Target, a gas vesicle protein from Streptomycetaceae: MHDPASPTPNSSEPTSTVSYGVAFETVGRVIAWYSREILAERRSPAPDTARMEQLIAEHRECMQDQARLEEAGGEEMAQLNARYAARLEELGSPGA

Starting design, a 78-residue minibinder: QKKSEREERRRERRELTLKELEERYEEFLSETSDLSSSKKKKIKKLYEKALTEIKKNPDNFPEIFVKFRKDFLSVLSQ

Structure prediction before any mutation:
């Protein structure tokens, strides 16, 4: 289980609004993780095609969410940022 | 003020998506430094095409990047 007392980098940030640039970068870090995993799988001695297809599909979903940020209101932007920040912690966590 | 905020977001998105493409391109190259000169040239052309398409229509960044990655992986298979 993730440390529930250690939220995304200080959820006590002074504003209830998350800037577009901050949210874009948060989602971008998850996108970068998928990009690295897809390339690593493609370059492995015995690539797993099903895994690559799953990673590519998830990568595309993240990029679509990132594109939605341009039209997002402040609450939607903060929600997407928080969701992706939590996802990033999951991807970087060595297990539970 | 809405018009100004919308224009600012469009400008930010354009800059950020170009930065994202460049970072992914640099990562791809660093992980594939063993590629031939011919393949590197092909990949550079794919990157420049993706750059041009994003500058024209940043809203299409997800589809443009997916196509760029697909074409990049295809070059690796050649």

The site lies mostly on the target's helices. Binder helix 1 runs from target Glu70, past the aromatic rings of target Tyr20 and Phe24, to target Arg36 and Leu39, and the loop after it meets target Arg43. Binder helix 3 covers target Met63, His59, Ile56, Ile38 and Arg42. Every structure and every effect on binding described here is computed, not measured.

Each mutant is made from the best design so far, called the parent, and compared with it. Residues belong to the binder unless marked as the target's.

The first mutant carries p.Arg13Leu, p.Leu16Val and p.Phe61Leu. In the starting design, Arg13 lies against target Tyr20 and forms a salt bridge with target Glu70, Leu16 touches target Tyr20 and Phe24, and Phe61 meets target Met63. Predicted binding is much weaker. The mutant cannot be placed reliably on the target, so its contacts are unknown. Removing a charge pair while shrinking hydrophobic side chains may be responsible.

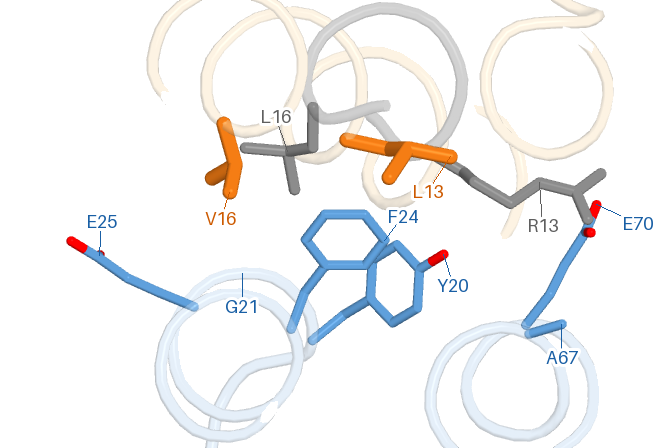
Close-up of p.Arg13Leu and p.Leu16Val, with old side chains in gray, new ones in orange and target residues, including Tyr20, Phe24 and Glu70, in blue. In every panel, a dashed line is a polar contact in that particular model; the text goes by what most predictions agree on, which may be fewer bonds.

Next come p.Arg10His, p.Leu16Lys and p.Phe28Val. Arg10 pairs with target Glu70, Leu16 rests on target Tyr20 and Phe24, and Phe28 grazes target Ser35 and Leu39. This is a far poorer predicted binder, with no dependable bound structure. Histidine is short and mostly neutral, so it probably cannot replace the arginine, and lysine brings a charge to an aromatic patch.

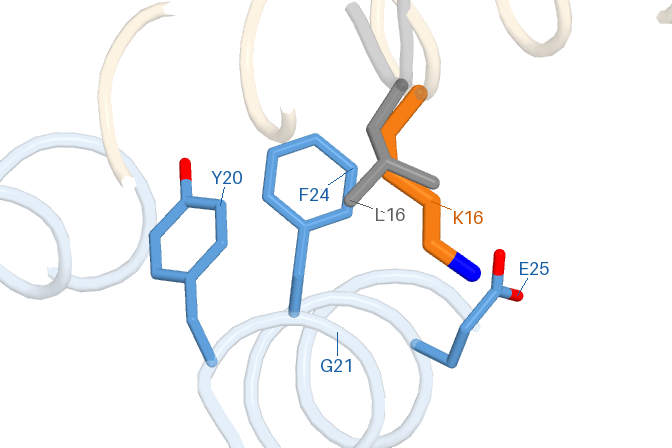
The substitution p.Leu16Lys, overlaid on the parent's pose near target Tyr20, Phe24 and Glu25.

The substitutions p.Leu16Tyr, p.Thr17Ala and p.Ser77Tyr alter neighbours that both touch target Phe24, along with a serine that hydrogen-bonds to target Arg42. Predicted binding is weaker, and the mutant's position on the target is uncertain. Tyrosine may be too bulky at either site, while alanine offers the target's ring less surface than threonine does.

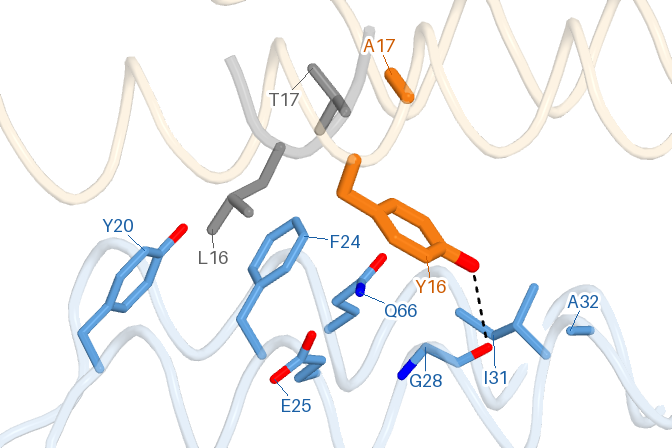
Target Tyr20, Phe24 and Gly28 around p.Leu16Tyr and p.Thr17Ala.

Another mutant combines p.Arg13Asn, p.Asp59Tyr and p.Pro62Asp. Arg13 bridges to target Glu70, Asp59 holds a like charge near that same glutamate, and Pro62 touches target Met63. The result is a much poorer predicted binder. No trustworthy complex emerges, but any relief from removing Asp59 is plausibly outweighed by losing the arginine or putting an acid beside the methionine.

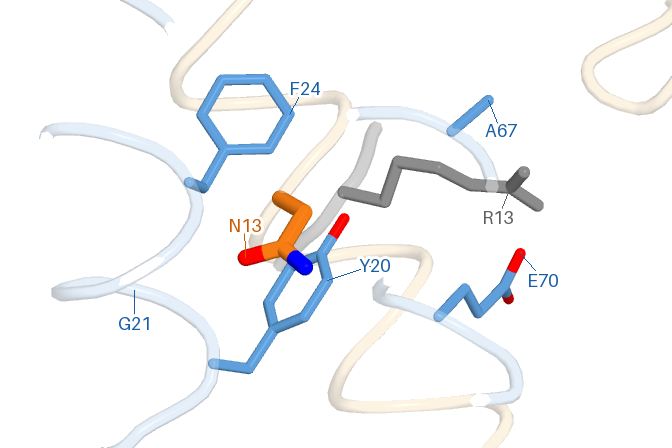
The substitution p.Arg13Asn, placed on the parent's pose beside target Tyr20 and Glu70.

With p.Thr17His, p.Glu20Leu and p.Thr32Asp, the changes fall in helix 1 and the following loop. Thr17 and Glu20 contact target Phe24, Glu20 also hydrogen-bonds to target Gln66, and Thr32 leans on target Arg43. Predicted binding weakens, and the new contacts cannot be assigned. Leucine has no side-chain group to keep the hydrogen bond, which could account for part of the loss.

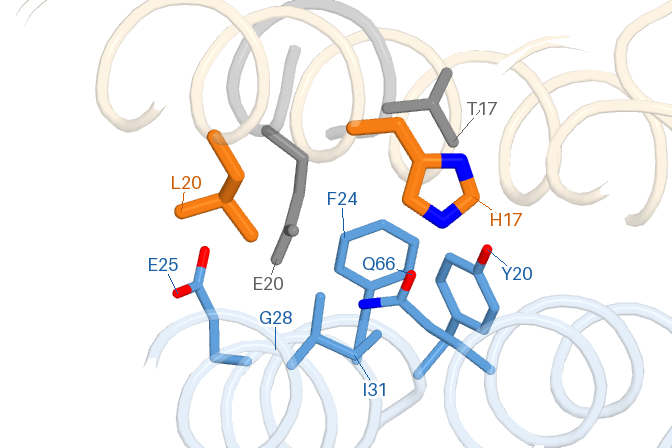
An overlay of p.Glu20Leu and p.Thr17His on the parent's pose, with target Phe24, Ile31 and Gln66.

The next set is p.Arg9His, p.Asp34Tyr and p.Leu76Gln. Arg9 lies against target Tyr20 and Glu70 and hydrogen-bonds to the backbone of target Leu69, Glu70 and Ala72. Asp34 pairs with target Arg43, and Leu76 brushes target Leu39 and Arg43. Predicted binding is far weaker, without a reliable pose. Arginine suits the backbone carbonyls exposed where a helix ends, and histidine probably cannot span them. Losing the Asp34 charge may add to the cost.

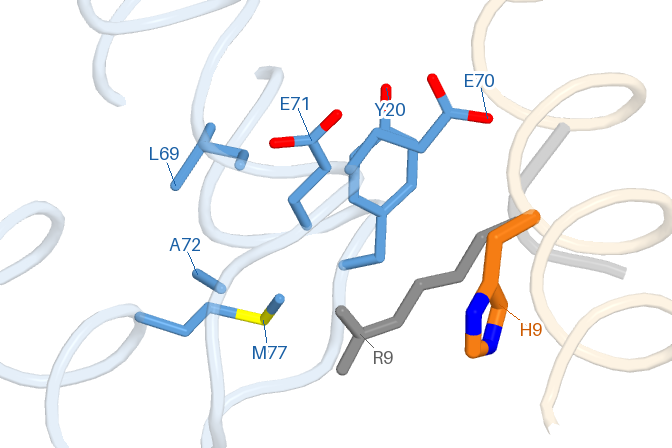
The substitution p.Arg9His on the parent's pose, near target Tyr20, Leu69, Glu70 and Ala72.

In p.Glu12Val, p.Pro62Leu and p.Phe65Ser, the outgoing glutamate touches target Tyr20, the proline target Met63, and the phenylalanine target His59 and Met63. Predicted binding is about the same, and the parent stays. Val12 still meets target Tyr20, while Leu62 and Ser65 make no lasting contact. Arg10 loses its salt bridge and Glu20 its hydrogen bond. New packing may compensate, with Arg13 on target Phe24, Leu16 on target Glu25 and Leu76 on target Leu39.

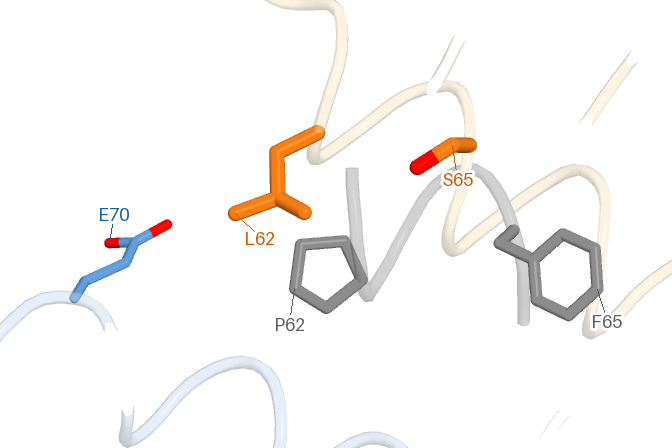
The substitutions p.Pro62Leu and p.Phe65Ser with target Glu70, the parent overlaid on the mutant's pose.

A further mutant has p.Arg13Ile, p.Phe65Trp and p.Val66Leu. Arg13 engages target Tyr20 and Glu70, Phe65 sits against target His59 and Met63, and Val66 only just reaches target Arg60. It is a far poorer predicted binder and has no well-defined placement. As with leucine and asparagine at position 13, the missing positive charge is a likely factor, though tryptophan could also crowd helix 3.

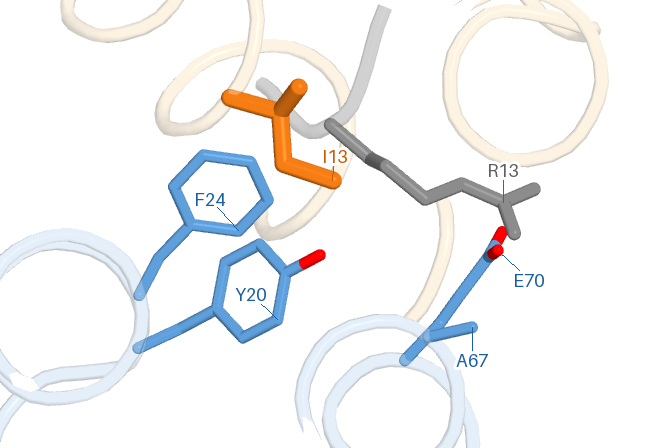
Target Tyr20, Phe24 and Glu70 around p.Arg13Ile.

The substitutions p.Leu16Met, p.Phe28Asn and p.Arg69Tyr follow. Leu16 contacts target Tyr20 and Phe24, and Phe28 skims target Ser35 and Leu39. Arg69 lies across target Ile38, Ile56 and His59, hydrogen-bonding to the histidine. Predicted binding hardly changes, so none is kept. Met16 touches target Gly21 and Phe24, Asn28 grazes target Leu39, and Tyr69 meets target Ile38 and hydrogen-bonds to the backbone of target Ser35. These contacts appear to be a fair exchange for the old ones.

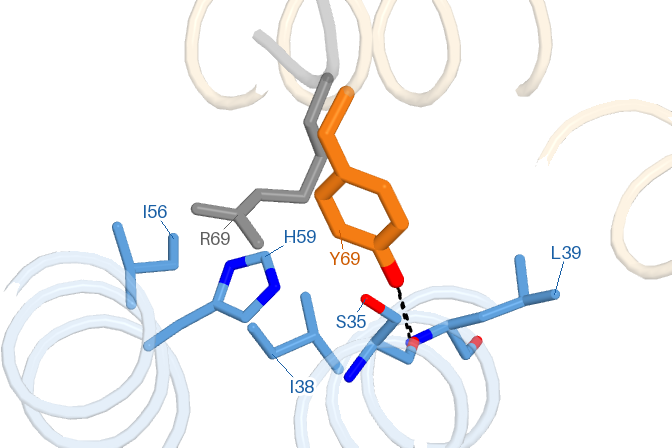
Close-up of p.Arg69Tyr among target Ser35, Ile38, Ile56 and His59.

Next are p.Arg24Lys, p.Glu27Ile and p.Pro62Ala. Arg24 rests on target Ala32, Glu27 forms a salt bridge with target Arg36, and Pro62 touches target Met63. Predicted binding becomes much weaker, and the bound arrangement is unresolved. Pro62 has already been replaced without a net cost, so suspicion falls more on the lost acid at position 27 or the altered side chain at 24.

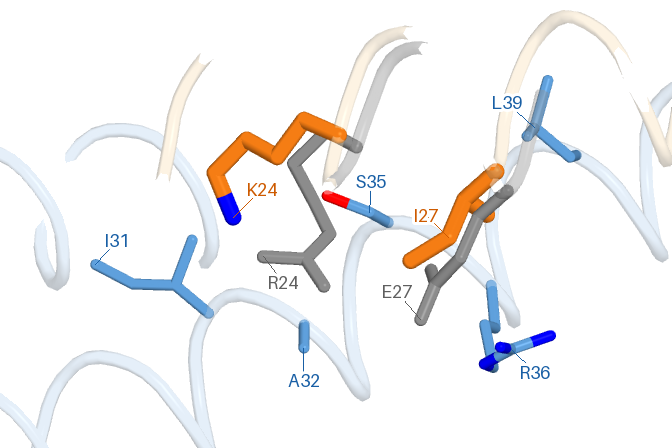
The substitutions p.Arg24Lys and p.Glu27Ile beside target Ala32, Ser35 and Arg36.

The single substitution p.Gln1Pro changes the N-terminal residue, which has no lasting contact with the target. Predicted binding is much stronger, and this mutant becomes the parent. Pro1 settles against target Glu71 and Ala72, beside the backbone held by Arg9. Its rigid ring may give a loose terminus a defined surface to pack with. Elsewhere, Leu73 gains contact with target Ile38, and Arg24 comes near the like charge of target Arg36.

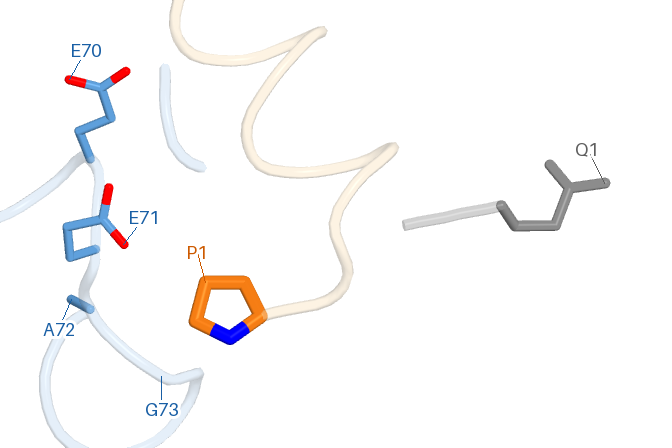
The substitution p.Gln1Pro near target Glu71 and Ala72, with the earlier binder overlaid on the new pose.

On the Pro1 parent, p.Arg9Asn, p.Arg10Phe and p.Phe72Leu are combined. Arg9 holds the backbone around target Glu70, Arg10 pairs with that glutamate's side chain, and Phe72 touches target Leu39. The mutant is a much poorer predicted binder, with no credible placement. Stripping positive charges and hydrogen-bond donors from beside this acidic stretch of the target is the likeliest explanation.

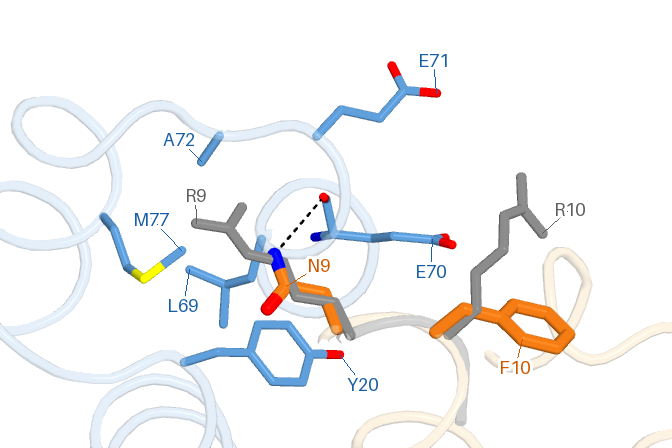
Target Tyr20, Glu70, Glu71 and Ala72 around p.Arg9Asn and p.Arg10Phe.

The mutant with p.Glu12Tyr, p.Phe65Ile and p.Ser77Asn replaces residues that touch, respectively, target Tyr20, target Met63 and, faintly, target Arg42. Predicted binding is far weaker. No reliable structure is available, and the old contacts do not explain the drop, since positions 12 and 65 accept valine and serine in an earlier mutant.

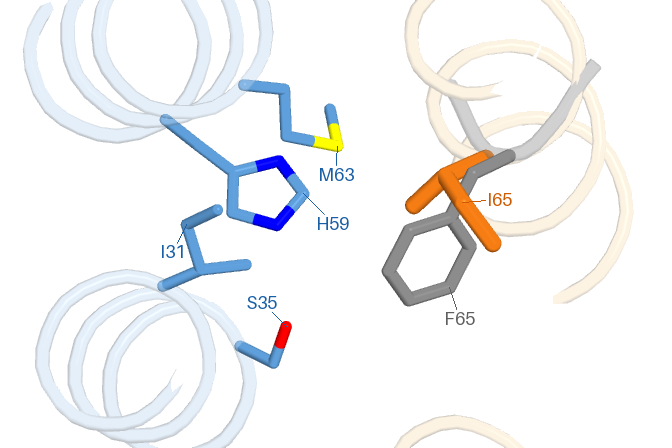
Close-up of p.Phe65Ile with target Ile31, His59 and Met63.

Another combination is p.Phe28Tyr, p.Phe61Tyr and p.Arg69Met. In this parent, Phe28 lies on target Ser35 and Leu39, Phe61 on target Met63, and Arg69 on target Ile56 and His59, with a hydrogen bond to the latter. This is a better predicted binder, and all three substitutions are carried forward. Both tyrosines keep the old packing, and Tyr28 adds a hydrogen bond to the backbone of target Ser35. Met69 fits against target Ile38, Ile56 and His59, a largely nonpolar patch that may prefer an uncharged chain. Arg24 is no longer close to target Arg36, though Lys70 now approaches target Arg60. No substitution can be credited alone.

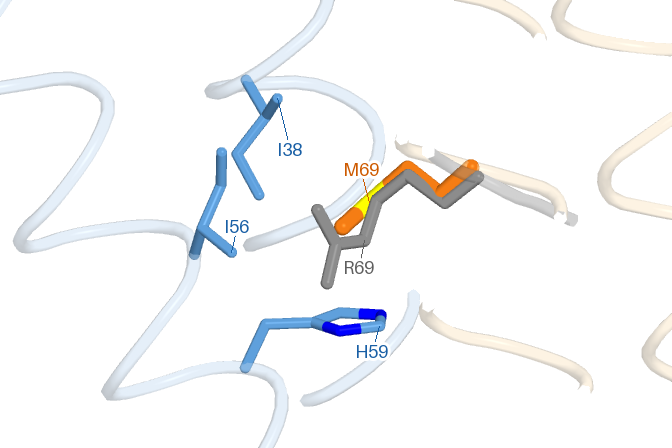
The substitution p.Arg69Met among target Ile38, Ile56 and His59.

Then come p.Arg9Tyr, p.Tyr28Asp and p.Val66Ala. Arg9 binds the backbone of target Leu69, Glu70 and Ala72, Tyr28 engages target Ser35 and Leu39, and Val66 touches target Arg60. Predicted binding is much weaker, leaving the pose in doubt. Together with the histidine and asparagine mutants, this suggests that Arg9 is hard to replace, although each of them carries other changes too.

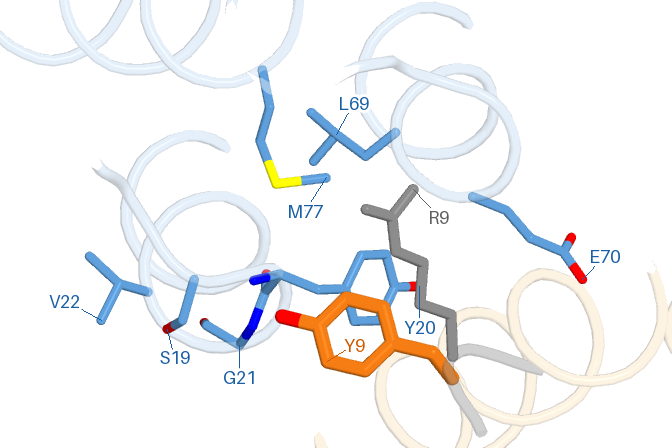
An overlay of p.Arg9Tyr on the parent's pose, with target Tyr20, Leu69 and Glu70.

By itself, p.Glu27Asp shortens an acid that both lies against target Arg36 and pairs with its charge. Predicted binding is essentially unchanged, and the parent is retained. Asp27 keeps the salt bridge but not the packing, while Val66 and Met69 lose touch with target Arg60 and Ile56, respectively. Charge seems to matter more than length here.

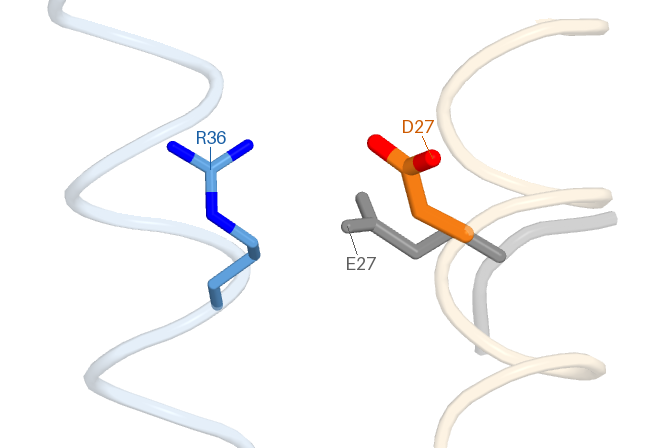
The substitution p.Glu27Asp opposite target Arg36.

The substitutions p.Glu12Val, p.Arg24Pro and p.Glu31His all lie in helix 1, at residues touching target Tyr20, Ala32 and Leu39, in that order. They give a far poorer predicted binder. Val12 stays on target Tyr20, Pro24 meets target Ser35, and the His31 backbone hydrogen-bonds to target Arg43. Despite some new packing elsewhere, Pro1 leaves target Ala72 and Arg10 loses its salt bridge to target Glu70. Proline lacks the backbone NH that a helix relies on, so distortion of helix 1 is a plausible cause.

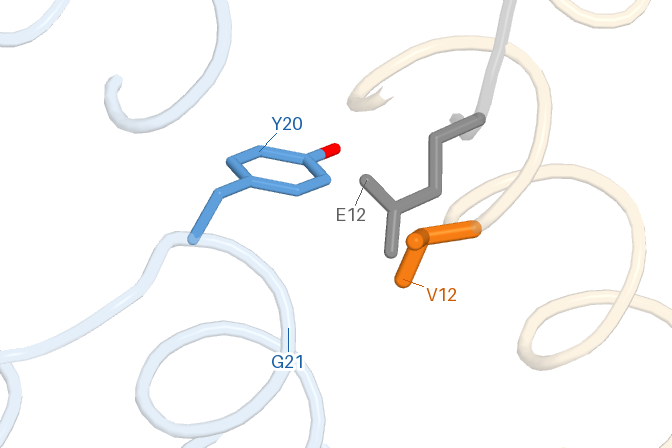
Close-up of p.Glu12Val beside target Tyr20 and Gly21.

The next mutant joins p.Glu20Gln, p.Glu27Asp and p.Val66Glu. Glu20 contacts target Phe24 and Gln66, Glu27 pairs with target Arg36, and Val66 rests on target Arg60. Predicted binding is stronger, making this the new parent. Gln20 keeps both the packing and the hydrogen bond, Asp27 keeps its salt bridge, and Glu66 forms a new one with target Arg60. Arg24 shifts to hydrogen-bond with target Ser35 and His59, Tyr28 lets go of that serine, and Tyr61 reaches target Phe24. Since p.Glu27Asp alone makes little difference, the gain probably comes from the new charge pair, from Gln20, or from the combination.

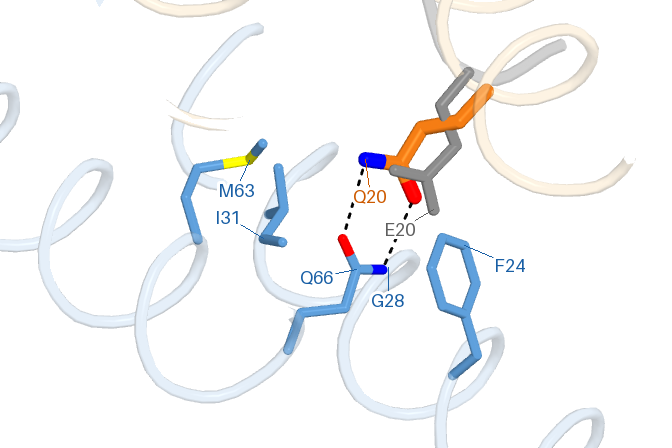
Target Phe24, Met63 and Gln66 around p.Glu20Gln.

The substitution p.Lys70Glu reverses the charge of a lysine lying near the similarly positive target Arg60. Predicted binding stays about level, and the change is not kept. Glu70 of the binder finds no steady partner on the target, which suggests that the original repulsion costs little.

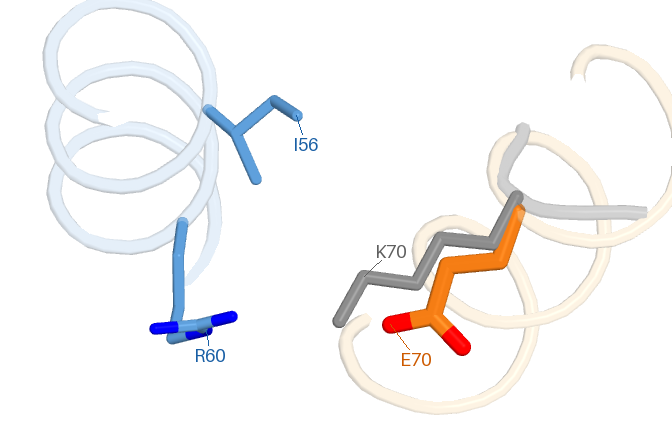
The substitution p.Lys70Glu with target Ile56 and Arg60.

The best design overall carries p.Gln1Pro, p.Glu20Gln, p.Glu27Asp, p.Phe28Tyr, p.Phe61Tyr, p.Val66Glu and p.Arg69Met. It is a far better predicted binder than the starting design, and its interface is modelled with confidence.

Final sequence: PKKSEREERRRERRELTLKQLEERYEDYLSETSDLSSSKKKKIKKLYEKALTEIKKNPDNYPEIFEKFMKDFLSVLSQ

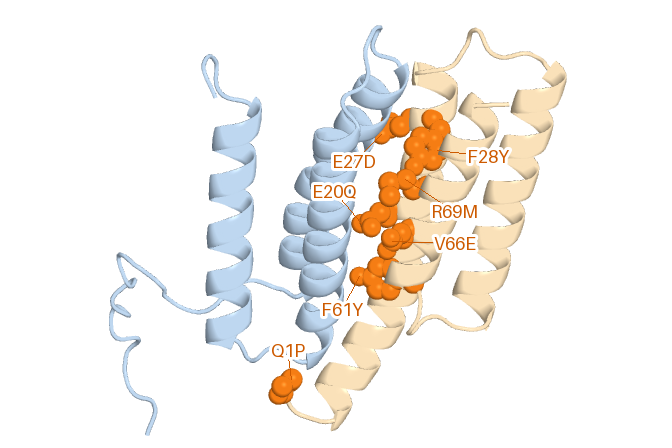
The whole final complex, with the target in pale blue, the binder in pale orange and side chains that differ from the start as orange spheres.

Against this target, the predictions favor arginines at binder positions 9, 10 and 13, facing the acidic helix end around target Glu70, with Arg9 reaching its backbone. They also favor proline at position 1, against target Glu71 and Ala72, the only gain traced to a single substitution. Target Tyr20 and Phe24 appear to suit leucine or methionine at position 16, alongside glutamine or glutamate at 20 to hydrogen-bond with target Gln66.

Farther along, the favored design sets acids at positions 27, 34 and 66 against target Arg36, Arg43 and Arg60, and Arg24 hydrogen-bonds to target Ser35 and His59. An aromatic ring at 61 covers target Met63, and methionine at 69 lies on target Ile38 and Ile56. Support for these choices comes mostly from grouped substitutions.

The predictions argue against replacing the arginines near target Glu70, removing the acid at 27, or putting proline within helix 1. Changing the acid's length at 27 or reversing the charge at binder position 70 offers little predicted benefit on its own.